# Fitting a minibinder to a phosphoglycerate mutase family protein

The starting design is a 64-residue minibinder that lays two helices against a phosphoglycerate mutase family protein from the Terrabacteria group. All structures here, and all gains, losses and ties, are computed rather than measured.

Target: MQIYFIRHGRTQYNLEHRFQGGRADSPLVASGIDGAKAAGDYLRTTQFSAVYSSPQQRALDTAKYIVAANQWQPPIQIDDGLREFDFGDWDGKQEAEVQPQSYAQVIFTKPAEYRPELAGGGESYADFVTRTTSTLHRLIDQVGVASTQPLLIVSHGLVTTMTVKALMGVPVAELRAPFVVDGQVMKTVGHGIVDNDSLTVLSTTDNQHFELTTWNETGYLK

Starting design: MEEDYLRAFLDSMRDVRRQYLSALRRVLPSAIKKGVSREELARRVRGVFEETYSRVRSIIRFYF

Predicted complex (target, then binder):
């Protein structure tokens, strides 16, 4: 079975360098909409076993553009487990606005030491990857791991990046570090996440062991 | 106050250095075992440096 991950298109908060996690949202900008349509065109002839979206509007809107272009017009199912990282009260704030003395610096370089109760609240990295990996395992079980039709998940930068890294055996302490697969570093943007409207693909035969077949594909976004 | 930002930034750079070396330890043995050309080896090492630099730029934006 293959699992396709799409990160939602670029939003207003992405342009403003604001935290945009599980408590905040902003609309897709024109380039984010164009990218979602381009992803849809790229996936036009793919018959998905199911399409799941994060409940957050930026992901759901991206999913709608993708499905609208798709030959099969699959229904979109919503799953709360696909919400972005919960930054707590930091959600909606610019990165420059958060207090640096209270663990702000650790969120990007020391994920195992990040304690949300000393920051804006929300999730630890350990709780986050437990939630997202458990969600993926459940969705794969619901479809059936033997399916020859891929599962599509439309979600977020941290959900895609950190779920893939965790399933590939990256420990919590390294979730923001460079990701190396088969002796090559995987490219990211920002603080080590996949691009907006990008495609990442995992494959599995047993819902326990995963292979990375595509990482952060953006060739169709031109 | 300005010294506090510098200290936090330099502490972040220690983490970046550790991560860079860790990534090289995963890239280099694979390339050596496969017997890749000197040019391919340099390309893989440059990839680690470029990814590391991208993170440094984002950390600079966060602090400054």
């Amino acid at each position: 079975m293959q699992i396709y991950f799409i990160r939602h298109g670029r939003t207003q908060y992405n342009l403003e360098h604001r935290f945009q996690g599980g408590r905040a949202d902003s609309p897709l900008v024109a380039s984010g909409i164009d990218g979602a349509k381009a992803a849809g065109d790229y996936l036009r002839t793919t018959q998905f076993s199911a399409v799941y979206s994060s409940p957050q509007q930026r992901a759901l809107d991206t999913a709608k553009y993708i499905v609208a272009a798709n030959q099969w017009q699959p229904p979109i199912q919503i799953d709360d487990g696909l919400r972005e990282f919960d930054f707590g009260d930091w959600d909606g704030k610019q990165e420059a606005e958060v207090q640096p003395q209270s663990y702000a610096q650790v969120i990007f370089t020391k994920p195992a030491e990040y304690r949300p109760e000393l920051a804006g609240g929300g999730e630890s990295y350990a709780d986050f990857v437990t939630r997202t990996t458990s969600t993926l395992h459940r969705l794969i079980d619901q479809v059936g791991v033997a399916s020859t039709q891929p599962l599509l998940i439309v979600s977020h930068g941290l959900v895609t990046t950190m779920t893939v890294k965790a399933l590939m055996g990256v420990p919590v302490a390294e979730l923001r570090a460079p990701f190396v697969v088969d002796g090559q570093v995987m490219k990211t943007v920002g603080h080590g996440i996949v691009d907006n409207d990008s495609l990442t693909v995992l494959s599995t035969t047993d819902n326990q062991h995963f292979e990375l077949t595509t990482w952060n594909e953006t060739g169709y976004l031109k | 106050m300005e010294e506090d930002y510098l200290r936090a930034f330099l502490d972040s750079m220690r983490d970046v250095r550790r991560q860079y070396l860790s990534a090289l330890r995963r890239v280099l043995p694979s390339a050596i075992k496969k017997g890749v050309s000197r040019e391919e080896l340099a390309r893989r090492v440059r990839g680690v440096f470029e990814e590391t630099y991208s993170r440094v730029r984002s950390i600079i934006r966060f602090y400054f």

The binder's first helix runs past target T109, K110, E174 and V180. Its second follows the target's surface from V185 to H191, then sets binder F62 among target E95, V98, A104 and F108. Substitutions always refer to the binder.

## 1. D11Q/R44S/E51W/R61Y

Problem: What does D11Q/R44S/E51W/R61Y do to the starting design?

Solution: It is predicted to diminish binding. Binder E51 hydrogen-bonds to the side chain and backbone of target T188; tryptophan keeps some packing but neither bond. Q11 also gives up the salt bridge to target K110. These losses may outweigh S44's new bond to target Q184.

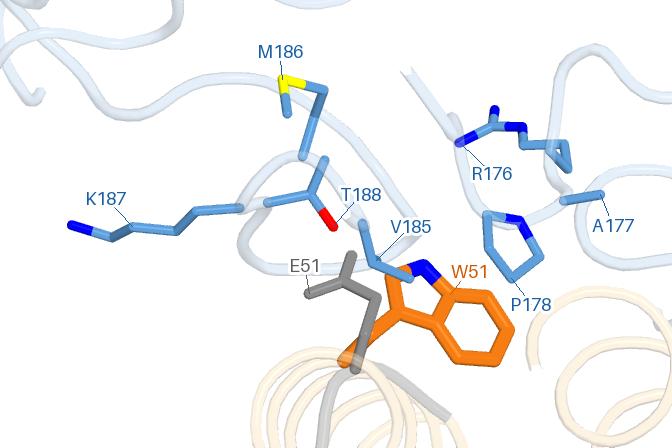
E51W near target P178, V185 and T188, with the old side chain gray, the new one orange and target residues blue. Here and below, any dashes link polar atoms that lie close in one sampled model; the description keeps to bonds found in a majority of the models.

## 2. R55E

Problem: How does the starting design respond to R55E alone?

Solution: The substitution is predicted to destabilize the complex. Arginine sits near the like charge of target K165, so reversal might look attractive. But it also donates hydrogen bonds to the backbone of target R176 and A177 and rests against P178. The shorter glutamate does neither, which probably explains the loss.

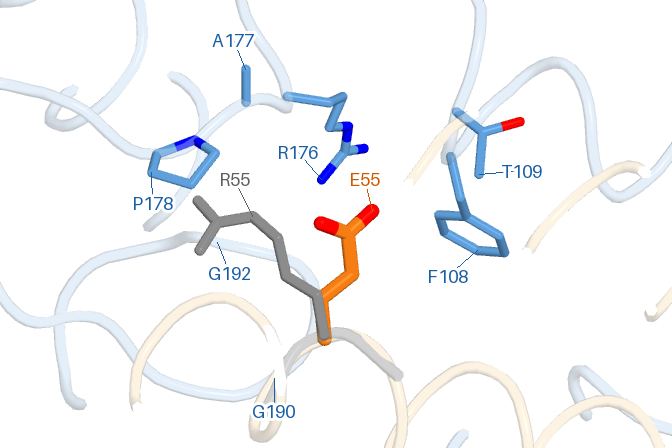
R55E near target R176, A177 and P178.

## 3. Y5F/R55Q/R61E/Y63Q

Problem: What follows from Y5F/R55Q/R61E/Y63Q?

Solution: Predicted binding diminishes sharply. The mutant cannot be placed reliably on the target, so contacts offer no explanation. Losing R55 is one suspect.

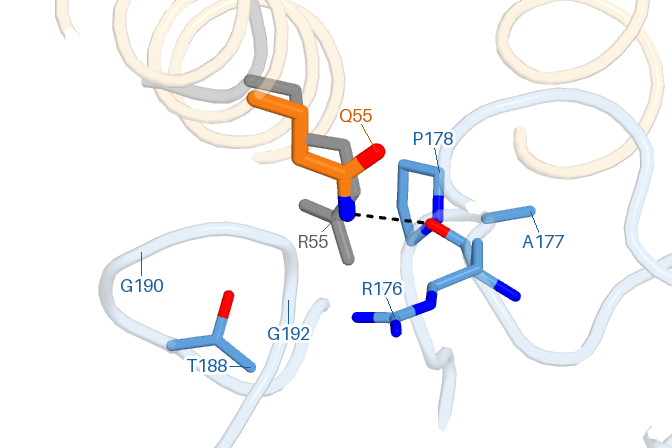
R55Q near target R176, A177 and P178.

## 4. E2D/Y5R/D11E/R26K

Problem: How does E2D/Y5R/D11E/R26K compare with the starting design?

Solution: This mutant is predicted to boost binding and becomes the best design so far. K26 keeps arginine's contact with target V180 and adds a salt bridge to E174. R5 moves from target P100 to Q99, while E11 trades the salt bridge with target K110 for a hydrogen bond to Q105. No single substitution can claim the gain.

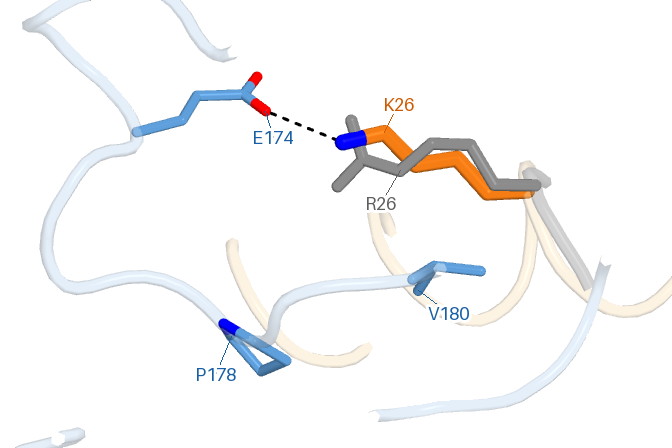
R26K near target E174 and V180.

## 5. S30Y

Problem: What happens when S30Y is added?

Solution: The change is predicted to stabilize the complex and is carried forward. Serine hardly reaches target D182 and G183, whereas tyrosine lies against both. Binder R44 also gains hydrogen bonds to their backbone. Glycine leaves this loop's backbone exposed, which plausibly suits a flat ring.

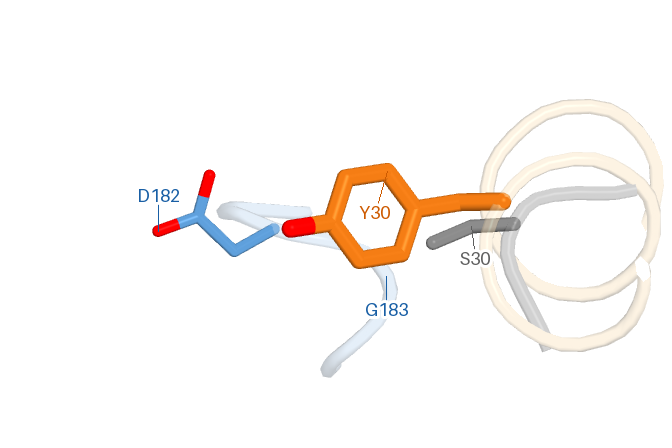
S30Y beside target D182 and G183.

## 6. P29A/K33R/S58A

Problem: With Y30 in place, what does P29A/K33R/S58A do?

Solution: It is predicted to boost binding, giving a new best design so far. A58 stays against target G190 and H191 but loses serine's backbone hydrogen bond, and positions 29 and 33 make no lasting target contact. The contacts do not explain the gain, though replacing proline may steady the first helix.

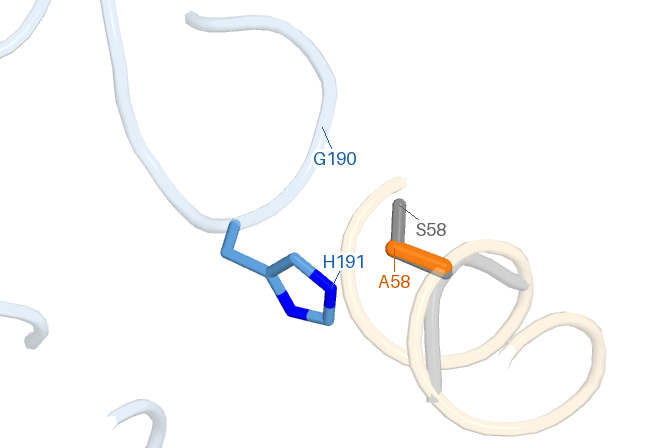
S58A beside target G190 and H191.

## 7. Q19S/A23V/R55D

Problem: How does Q19S/A23V/R55D fare against the best design so far?

Solution: It is predicted to destabilize the complex severely. V23 adds contact with target V180, but S19 loses glutamine's hydrogen bond to the backbone of target T109, and D55 loses those to R176 and A177. Both side chains are probably too short, and aspartate cannot donate such bonds.

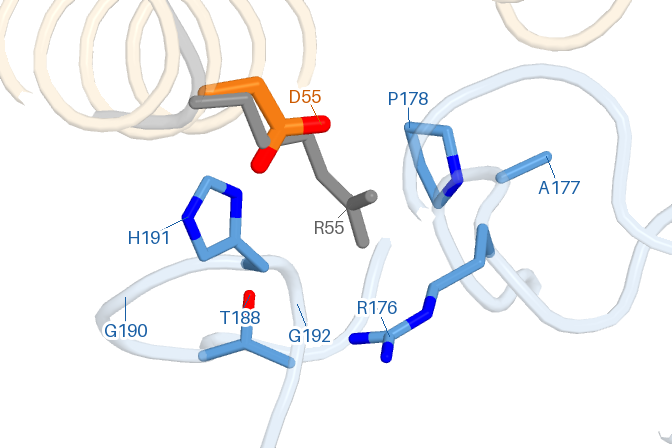
R55D near target R176, A177 and P178.

## 8. Q19R/E40F/R44S/F62A

Problem: What is the effect of Q19R/E40F/R44S/F62A?

Solution: The model predicts diminished binding. A62 largely vacates the target patch around V98, A104 and F108. R19 shifts its backbone bond from target T109 to A173, and S44 drops the bond to target D182. S44 and F40 engage target Q184, apparently without compensating.

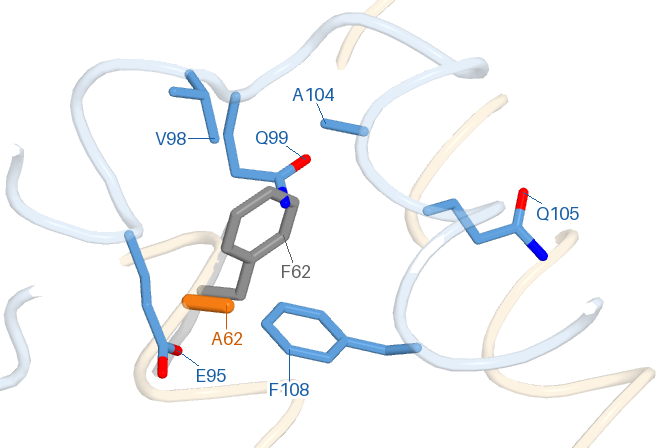
F62A near target V98, A104 and F108.

## 9. A8R/R55M/I59V/R61K

Problem: Where does A8R/R55M/I59V/R61K leave the complex?

Solution: It is predicted to be destabilized. R8 gains a bond to the backbone of target Q99, and K61 preserves arginine's bond to target H17. M55 still touches target P178 but makes no backbone hydrogen bonds, suggesting that a long side chain alone is insufficient.

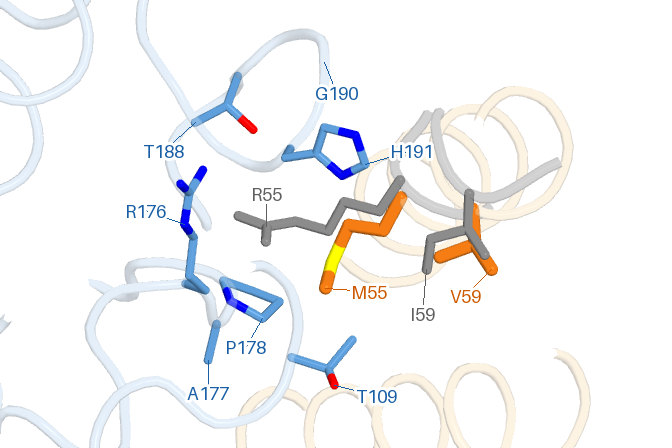
R55M/I59V near target T109, R176, A177 and P178.

## 10. A58S

Problem: What comes of restoring serine with A58S?

Solution: Predicted binding is essentially unchanged, and A58 stays. Serine regains its bond to the backbone of target G190, perhaps only repaying the cost of shedding water. The gain in mutant 6 therefore probably came from its other substitutions.

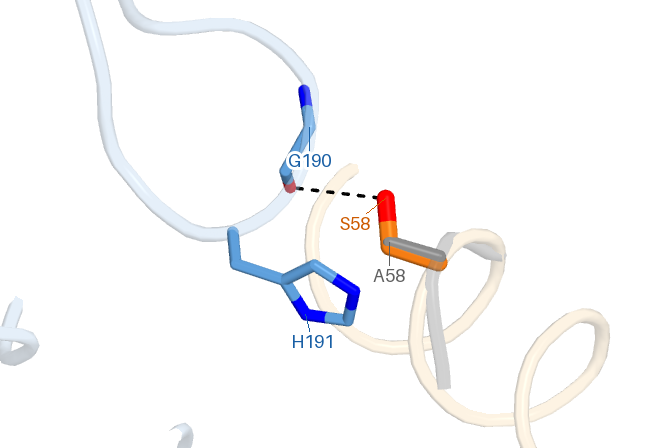
A58S beside target G190 and H191.

## 11. K26Q

Problem: How does K26Q affect binding?

Solution: It is predicted to make little difference, so K26 remains. Glutamine loses the salt bridge to target E174 but still leans on V180. That charge pair seems dispensable and is unlikely to explain mutant 4 by itself.

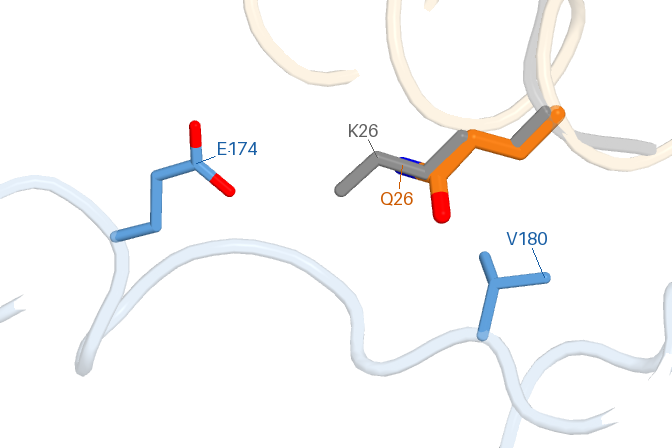
K26Q near target E174 and V180.

## 12. R5M/R55F/R61S/Y63K

Problem: What does R5M/R55F/R61S/Y63K bring?

Solution: The combination is predicted to diminish binding. F55 settles against target F108, T109 and H191, abandoning arginine's backbone bonds. M5 and S61 lose hold of target Q99 and H17, respectively, so the cost may be shared.

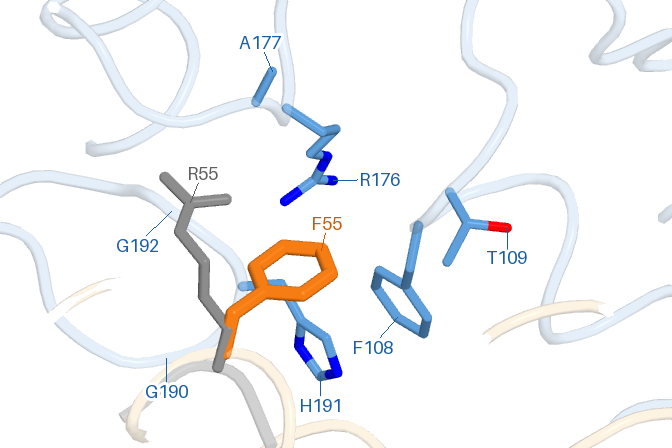
R55F near target F108, T109 and H191.

## 13. F62N

Problem: What happens with F62N alone?

Solution: Predicted stability stays about level, and F62 is retained. Asparagine gives up target V98, A104 and F108 but hydrogen-bonds to E95. Binder R61 gains a salt bridge to that glutamate, and binder Y63 bonds to target Q99. Polar contacts apparently can replace the ring's packing.

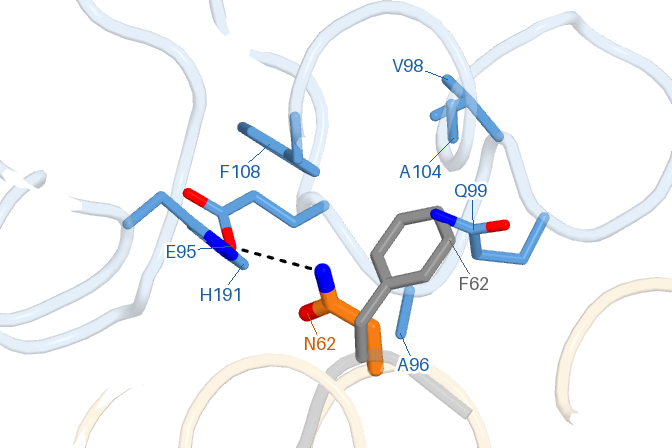
F62N near target E95, Q99 and F108.

## 14. R5H/E40W/F62Y

Problem: How does R5H/E40W/F62Y perform?

Solution: It is predicted to destabilize the complex. Y62 keeps most of phenylalanine's packing and bonds to the backbone of target A104, while W40 reaches target G183. However, H5 only grazes target Q99, and binder R55 loses its bond to target A177. The cause remains unclear.

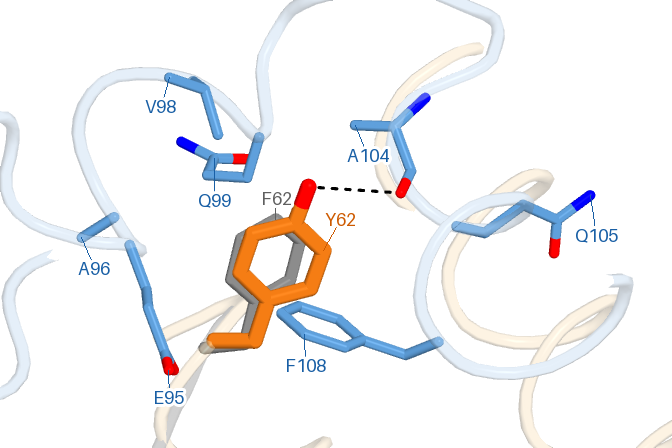
F62Y near target V98, A104 and F108.

## 15. R5K

Problem: What does R5K change?

Solution: Binding is predicted to hold roughly steady, and R5 stays. Lysine leaves target Q99 and merely brushes Q101, suggesting that arginine's contact contributes little.

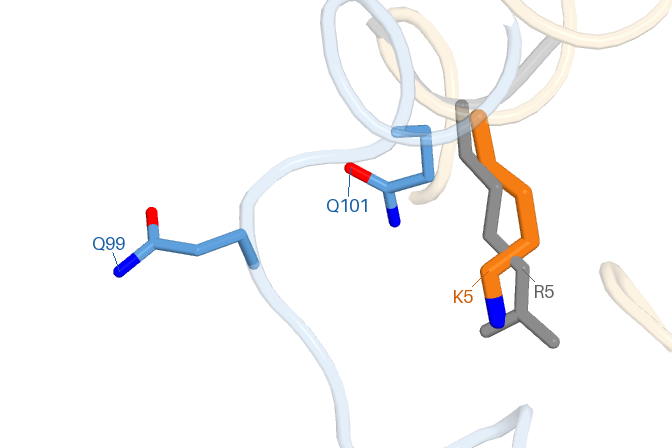
R5K near target Q99 and Q101.

## 16. E51I/A58N/R61H/F62N

Problem: What results from E51I/A58N/R61H/F62N?

Solution: A steep drop in binding is predicted, with no trustworthy placement from which to read contacts. F62N was tolerated alone, but it then came with an R61 salt bridge to target E95, and R61 is now gone. Isoleucine also cannot reproduce E51's hydrogen bonds. Either might matter.

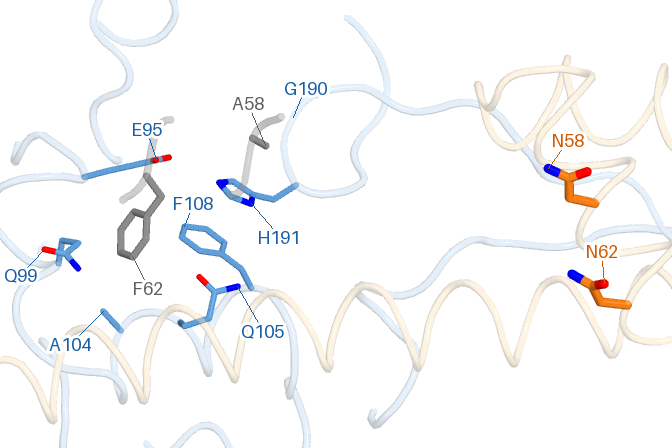
F62N/A58N laid onto the earlier design's pose, near target E95, F108, G190 and H191.

## The resulting design

The overall best is mutant 6, carrying E2D/Y5R/D11E/R26K/P29A/S30Y/K33R/S58A. It is predicted to bind far better than the start, with a confidently modelled interface.

Final design: MDEDRLRAFLESMRDVRRQYLSALRKVLAYAIRKGVSREELARRVRGVFEETYSRVRAIIRFYF

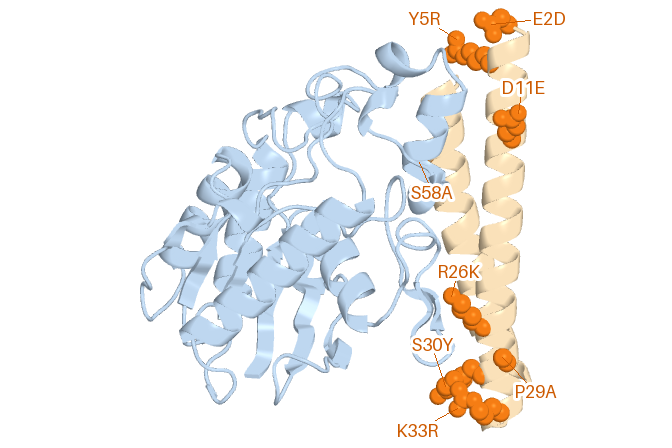
The final complex, with the target pale blue, the binder pale orange and side chains that differ from the start as orange spheres.

## What this target wants

The predictions favor arginine at binder position 55, donating hydrogen bonds to the backbone of target R176 and A177. Every mutant replacing it fares worse, although only glutamate was tried alone. They also favor tyrosine at 30 against target D182 and G183, with binder R44 bonding alongside.

Binder E51 at target T188, Q19 at T109 and R61 at H17 look worth keeping, on evidence from combined substitutions only. Binder D15 pairs with target K110 but is untested.

Other positions appear more forgiving: 58 accepts alanine or serine, 26 lysine or glutamine, 5 arginine or lysine, and 62 either a packing phenylalanine or a hydrogen-bonding asparagine. Above all, the predictions argue against an acid at 55, and against trading the hydrogen bonds at 51 or 55 for hydrophobic bulk.